Side-chain changes in a nanobody against ClpS

The nanobody covers a largely helical surface of the bacterial Clp protease adapter ClpS, where aromatic and aliphatic side chains lie among polar ones.

Target sequence: MAKPKIKPEIGTEKVVSVSPHWNVVVLNDPVNYQDYVVIVLTNVLGVSHTQAKKYMLKVHNEGRAIVWTGKLERAEMIVLELQQWHLSAQLEKNG

Starting binder: QLQLVESGGGLVQAGGSLRLSCTASGSASLMGWFRQGPGKEREFVASIEVPDGSTYYVDSVKGRFTISRDNAKNTLYLQMNSLKSEDTAVYYCAAISSEGRYGATHWGKGTRVTVSS

Structure prediction before any mutation:
């Protein structure tokens, strides 16, 4: 698996309001079971089990899924919450 | 602020049983138990989804531990049977608050379980 991206430095890279430009990415993790991933995504993201299962299947089949996009501060908090429940998650600048 | 208070830890002989309790001061959507053994990283043990009672366990405790919840008392339990020395750890209660759209994880201070051989 490729190394997770380090948070890029944010400056004046884009002028428009690009604050909703950070992705929370969940990566495939050989130690976490599919049912557990669904439970954690449901409860951290506040999405339905059906939506969390779609994300889980994308992670399983494609190695990764973008599960949330928005402002940096919230994206960072979501990544930390997912990591506390032992999911492999990272930030990724959108674009 | 969701607060979590664990109790029920102690010293027990291998093969014995303990029941841990965790009382929550507010609403949670997911509650669970983690543990940290000597010199080890904290690891997930079991969880329960509050609305429907769905449970999940790591393989190492399946069949021996049972997670449950008393909704009226807002109290999470972990019944630990057939304890082994490798179950020795500080056990932490964890919960995701059900307030707002974004869940935040809250942790208790832990309760110590020592399994002697």
């Amino acid at each position: 698996m490729a190394k997770p991206k380090i948070k890029p430095e944010i400056g004046t890279e884009k002028v428009v309001s690009v604050s909703p430009h950070w992705n929370v990415v969940v990566l495939n993790d050989p130690v976490n079971y599919q049912d557990y991933v669904v439970i954690v995504l449901t409860n951290v993201l506040g999405v339905s089990h059906t939506q969390a299962k779609k994300y889980m299947l994308k992670v399983h089949n494609e190695g990764r899924a973008i599960v949330w996009t928005g402002k940096l501060e919230r994206a960072e908090m979501i990544v930390l919450e997912l990591q506390q429940w032992h999911l492999s998650a990272q930030l990724e600048k959108n674009g | 602020q969701l607060q979590l208070v664990e109790s029920g830890g102690g010293l027990v002989q291998a093969g014995g049983s303990l029941r841990l309790s965790c009382t929550a001061s507010g609403s949670a959507s997911l509650m669970g138990w983690f543990r940290q053994g000597p010199g080890k990283e904290r690891e997930f043990v079991a969880s329960i989804e509050v609305p429907d009672g769905s449970t999940y366990y790591v393989d190492s405790v399946k069949g021996r531990f049972t997670i449950s919840r008393d909704n009226a008392k807002n109290t999470l339990y972990l019944q630990m049977n057939s304890l082994k020395s490798e179950d020795t750890a500080v056990y932490y209660c964890a919960a995701i608050s059900s307030e707002g759209r974004y869940g935040a994880t809250h942790w208790g201070k832990g309760t110590r379980v020592t399994v002697s051989s």

All structures and binding effects here are computed, not measured, and may be mistaken. Numbering is sequential along each chain, with no antibody scheme. Each variant changes the incumbent, meaning the best binder so far. Residues are the binder's unless marked as the target's.

Is L30R+Y56W+A94Y a good idea or a bad idea for binding?

Result: A bad idea; predicted binding drops sharply. In the incumbent, L30 and A94 both rest against target W85, while Y56 lies on target Y33, Y36 and I39. The variant cannot be placed reliably. Larger side chains may crowd the interface, but no single change can be blamed.

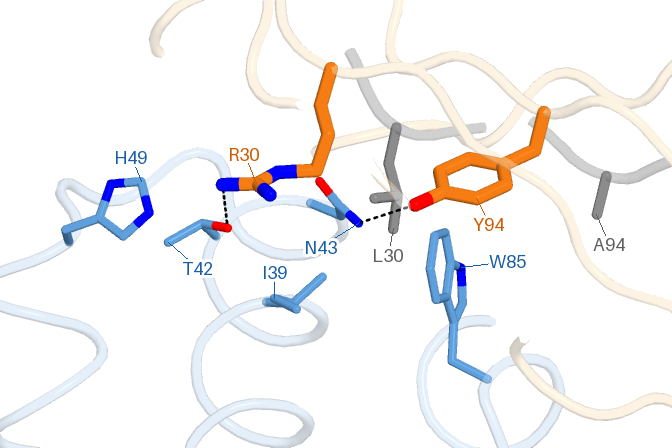
L30R and A94Y near target I39, N43 and W85, with old side chains gray, new ones orange and target residues blue. Throughout, dashed lines are the polar contacts of just the one model drawn; some don't hold up in repeat predictions, and the text doesn't count them.

Does binding rise after L30I?

Result: No, it is predicted to fall. Isoleucine keeps leucine's contacts with target N43 and W85 but loses target I39. Branching closer to the backbone probably spoils its reach.

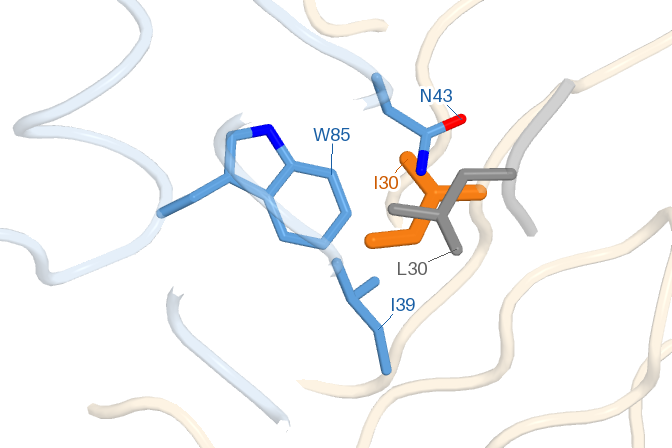
L30I beside target I39, N43 and W85.

Imagine the incumbent with only E49I+Y56N+Y102F added. How would its affinity compare?

Result: Predicted affinity is lower. The binder shifts, and I49 cannot make glutamate's hydrogen bonds to target N43 and H49. N56 trades aromatic packing for a hydrogen bond to target N32, while F102 adds contact with target I78. The losses apparently outweigh the gains.

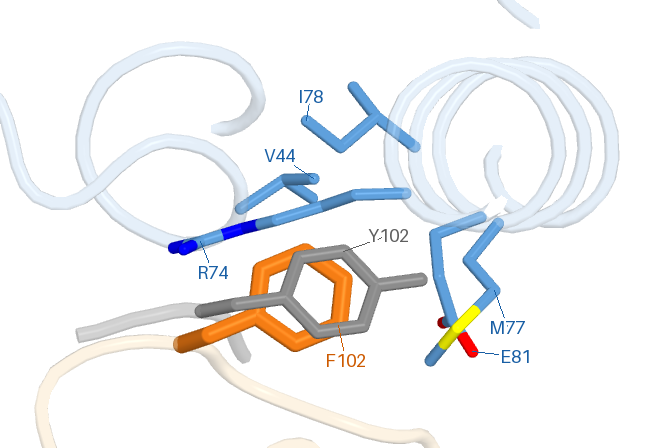
Y102F near target M77 and I78.

Does the S47M+E49D variant bind less well than the incumbent?

Result: No, about as well in the prediction, and the starting design stays. Where serine only grazes target I39, M47 settles against target Y36, I39, V40 and W85. The shorter D49 loses the hydrogen bonds to target N43 and H49, so the effects may cancel.

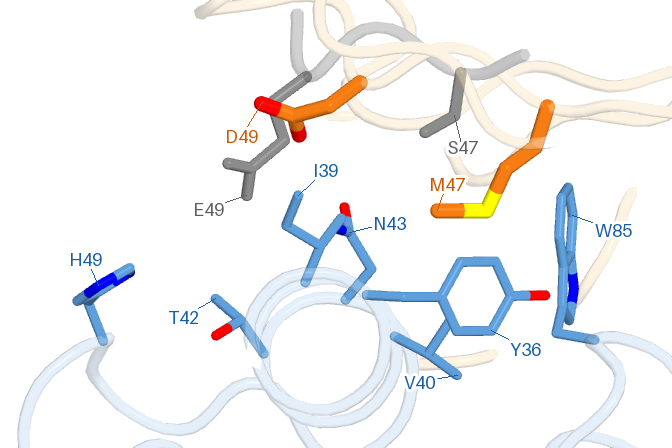
S47M and E49D among target Y36, I39, N43, H49 and W85.

Following S29G, how does the binder compare with the incumbent?

Result: It is predicted to bind better, and S29G is carried forward. Serine's hydrogen bond to target N43 disappears, but the neighboring L30 backbone now bonds to that residue. Glycine's flexibility may let the loop settle differently. Meanwhile L30 leaves target I39, and F44 moves from target Y36 to target W85.

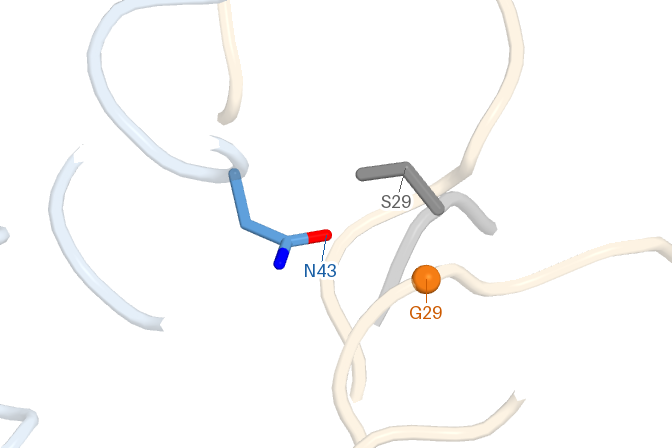
S29G beside target N43.

What about S47K+Y56F: good or bad for binding?

Result: Bad; computed binding falls steeply, and no dependable bound structure emerges. In the new incumbent, S47 hydrogen-bonds to target Y36, and Y56 to target N32 and H86. The changes remove the hydroxyls, and lysine may also bury a charge beside target W85.

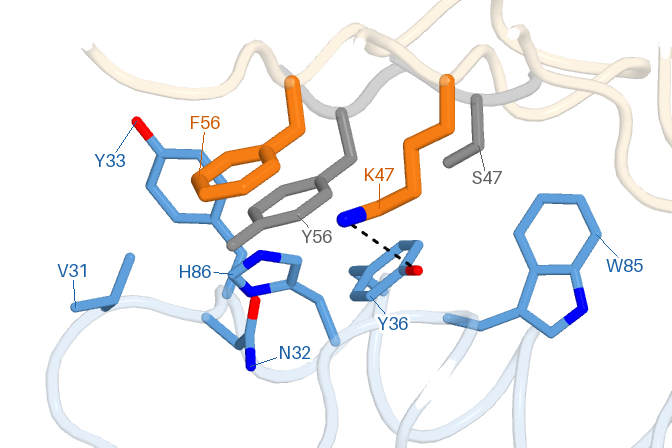
S47K and Y56F near target N32, Y36, W85 and H86.

Does binding rise after P51S+Y102I?

Result: Yes, predicted binding rises, and both changes join the incumbent. Y102 leans on target R74, whereas I102 meets target L45 and I78, natural partners for an aliphatic side chain. E49 also regains its hydrogen bond to target N43. Position 51 makes no lasting contact either way, though an indirect contribution remains possible.

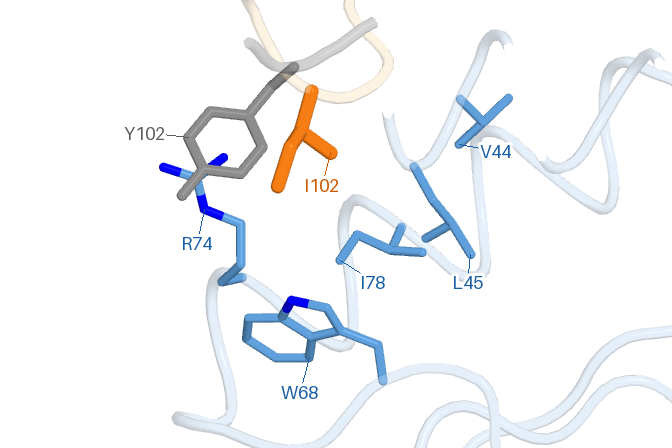
Y102I among target L45, R74 and I78.

Suppose a variant differs from the incumbent only by E49L+I102F. How would its affinity compare?

Result: Its expected affinity is lower. L49 still touches target I39 but cannot hydrogen-bond to target N43. F102 keeps target I78 and loses target L45, perhaps because a flat ring fits less snugly. Either loss could matter.

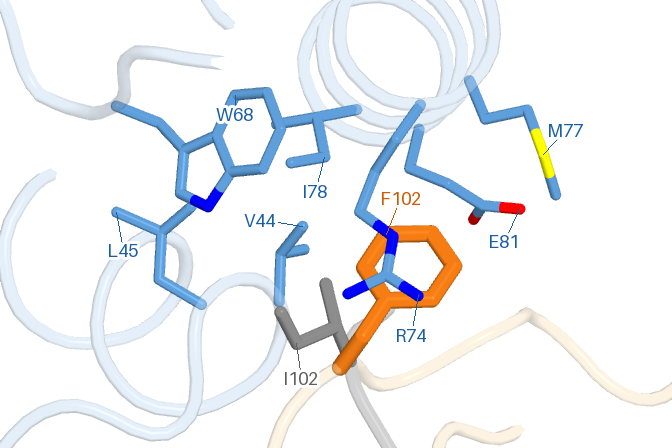
I102F near target L45 and I78.

Does the G29L+L30W variant bind less well than the incumbent?

Result: Yes, far less well by prediction. The incumbent's L30 fits against target N43 and W85 and bonds to the former through its backbone. Added bulk may disrupt this close approach, although the variant's position is too uncertain to tell.

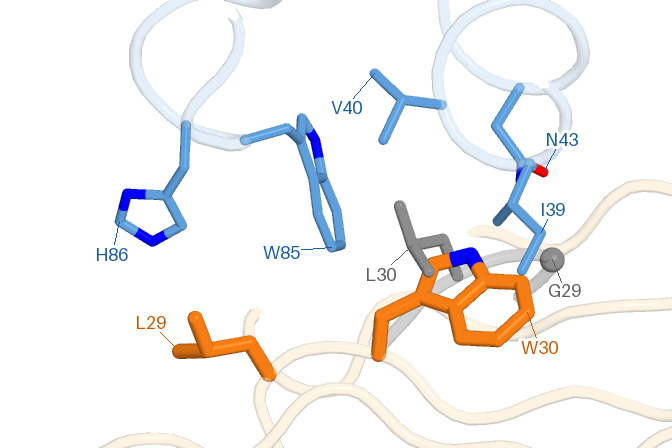
G29L and L30W near target I39, N43 and W85.

Following I96G, how does binding compare with the incumbent's?

Result: Modelled binding is much worse. I96 presses against target N43 and W85, while glycine only brushes the tryptophan, probably leaving a cavity. Hydrogen bonds from Y56 to target N32 and between the backbones of G103 and target V44 also vanish.

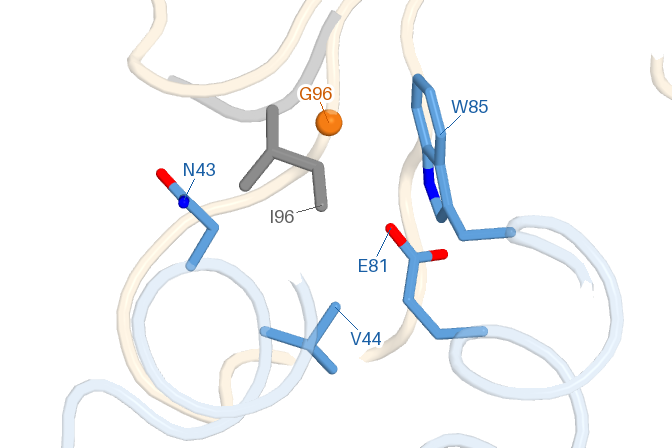
I96G among target N43, V44, E81 and W85.

Is G29S+L30V+M31G a good idea or a bad one?

Result: A bad one; predicted binding drops a long way, with no trustworthy placement on ClpS. Restoring serine undoes an earlier gain, and valine may be too short to reproduce leucine's packing on target N43 and W85. M31 scarcely meets target W85 but might support the loop.

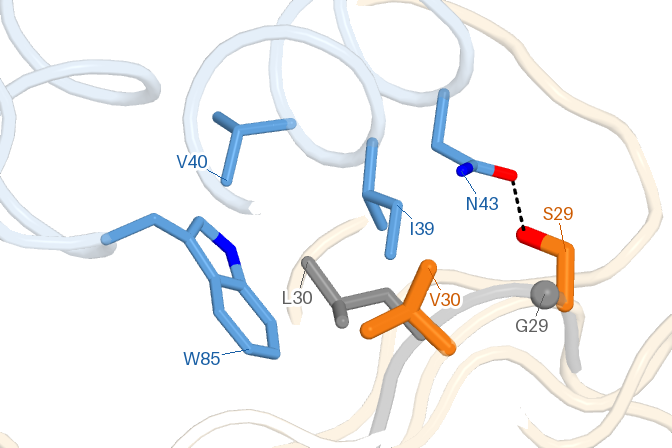
G29S and L30V near target N43 and W85.

Does binding rise after Y56F+T105I?

Result: No, computed binding falls. F56 retains tyrosine's packing partners but loses its hydrogen bonds to target N32 and H86. I105 likewise touches target E81, Q84 and W85 without threonine's bonds to target E81 and W85. This suggests that at least one of the hydroxyls matters.

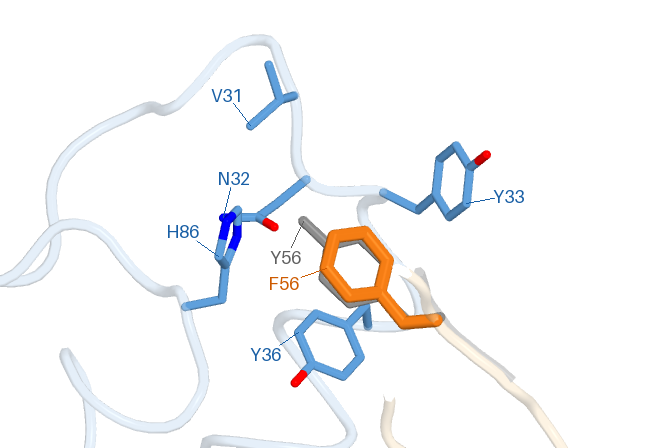
Y56F among target N32, Y33, Y36 and H86.

Picture the incumbent altered only by Y56Q. How would its affinity compare?

Result: Predicted affinity is far lower. Glutamine keeps contact with target Y36 alone, giving up target N32, Y33 and H86. A flexible polar chain apparently cannot replace a ring that both packs broadly and positions a hydroxyl.

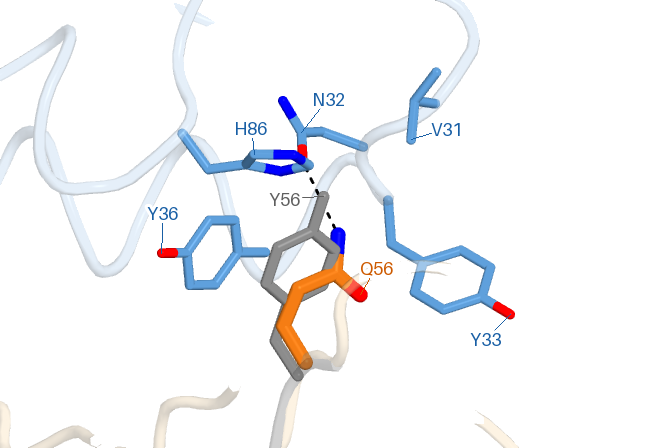
Y56Q beside target N32, Y33, Y36 and H86.

Does the L30D+S54K variant bind less well than the incumbent?

Result: Yes, it is expected to bind much less well, and its contacts cannot be assigned reliably. Aspartate would put a charge where leucine covers target W85, plausibly at the cost of shedding water. S54 only skims target I39, but lysine there could share the blame.

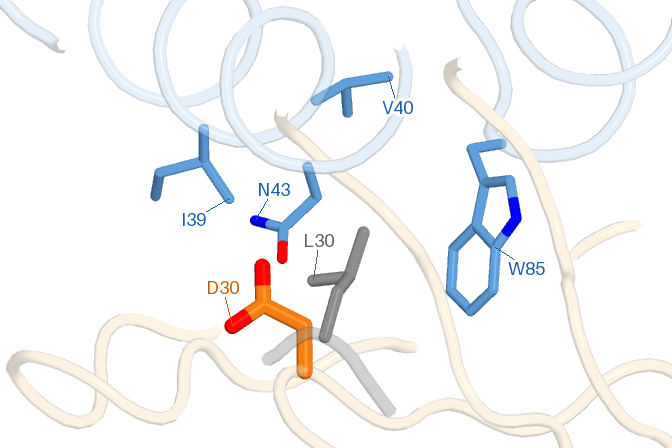
L30D near target N43 and W85, with the variant laid onto the earlier design's pose.

Following I96F, how does the binder compare with the incumbent?

Result: It is predicted to bind far worse. The ring reaches target E81 and W85 but leaves target N43. L30 loses its backbone bond to target N43, and F44 and S47 come off target W85, suggesting that the bulk wedges the surfaces apart.

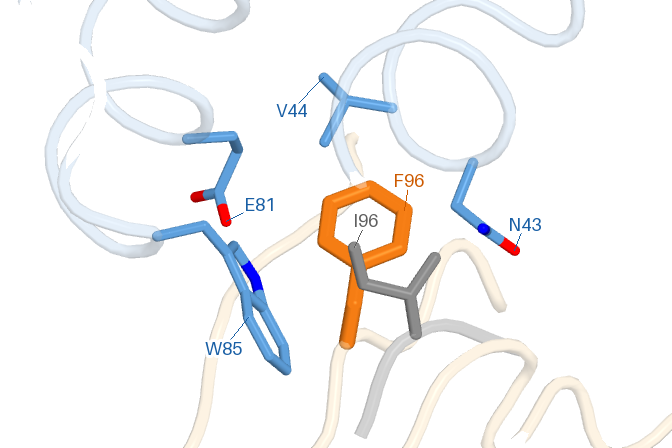
I96F among target N43, E81 and W85.

How about A94W+I102Y+T105F: good or bad for binding?

Result: Bad; modelled binding drops heavily, leaving no convincing bound arrangement. The small A94 and T105 sit against target W85, where large rings may not fit. Threonine's hydroxyl is also gone, as is the isoleucine that meets target L45 and I78.

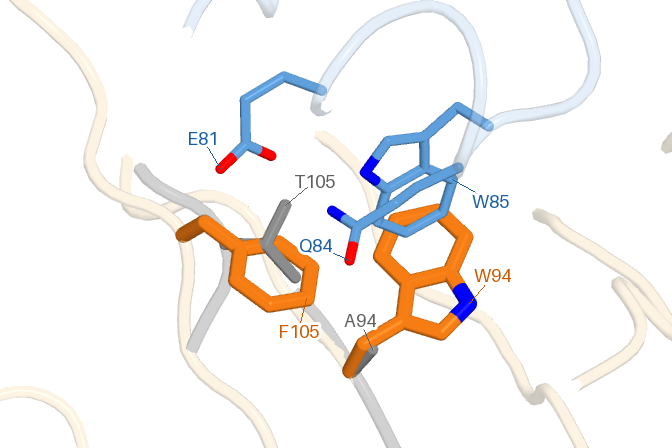
A94W and T105F near target E81, Q84 and W85, with the variant overlaid on the earlier design's pose.

Does binding rise after I96P+S97P+A104P?

Result: Yes, it is predicted to rise, and all three changes are kept. P96 holds target N43 and W85 and adds target V44, while P97 and P104 make only glancing contact. L30 regains target I39, and T105 hydrogen-bonds to target Q84, although G103 loses its backbone bond to target V44. The prolines may stiffen the loop in a useful shape, but their contributions cannot be separated.

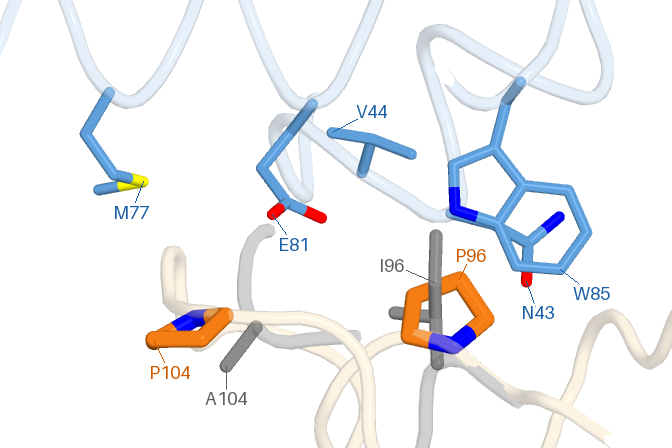
I96P and A104P near target N43, V44, M77, E81 and W85.

The best design overall carries S29G+P51S+I96P+S97P+Y102I+A104P. It is predicted to bind far better than the start, with a confidently modelled interface.

Final binder: QLQLVESGGGLVQAGGSLRLSCTASGSAGLMGWFRQGPGKEREFVASIEVSDGSTYYVDSVKGRFTISRDNAKNTLYLQMNSLKSEDTAVYYCAAPPSEGRIGPTHWGKGTRVTVSS

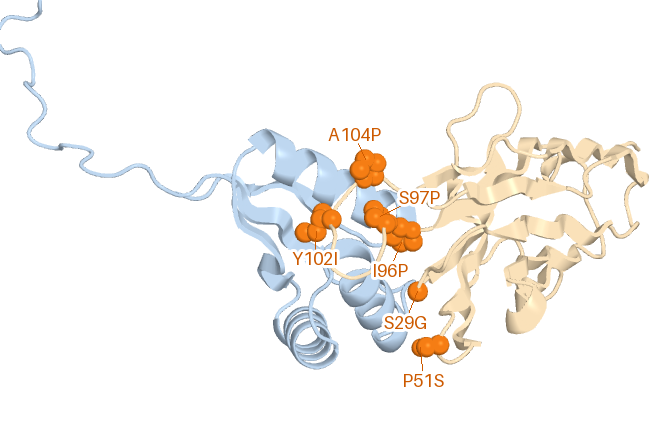
The final complex, with the target pale blue, the binder pale orange and side chains that differ from the start as orange spheres.

The predictions favor a binder that surrounds target W85 with L30, F34, F44, S47, A94, P96 and T105. Leucine suits position 30, and position 96 calls for a compact nonpolar side chain. Target N43 takes hydrogen bonds from E49 and from the L30 backbone, the latter apparently helped by glycine at 29.

Around this core, they favor tyrosine at 56, packing on target Y33 and Y36 while bonding to target N32 and H86. The preferred designs also place isoleucine at 102 against target L45 and I78, and keep threonine at 105 to bond with target E81 and W85. Avoid glycine or phenylalanine at 96, glutamine at 56 and isoleucine at 30. On the weaker evidence of combined changes, also avoid charge at 30, large rings at 30, 94 or 105, and nonpolar replacements for the hydrogen-bonding side chains at 49, 56 and 105.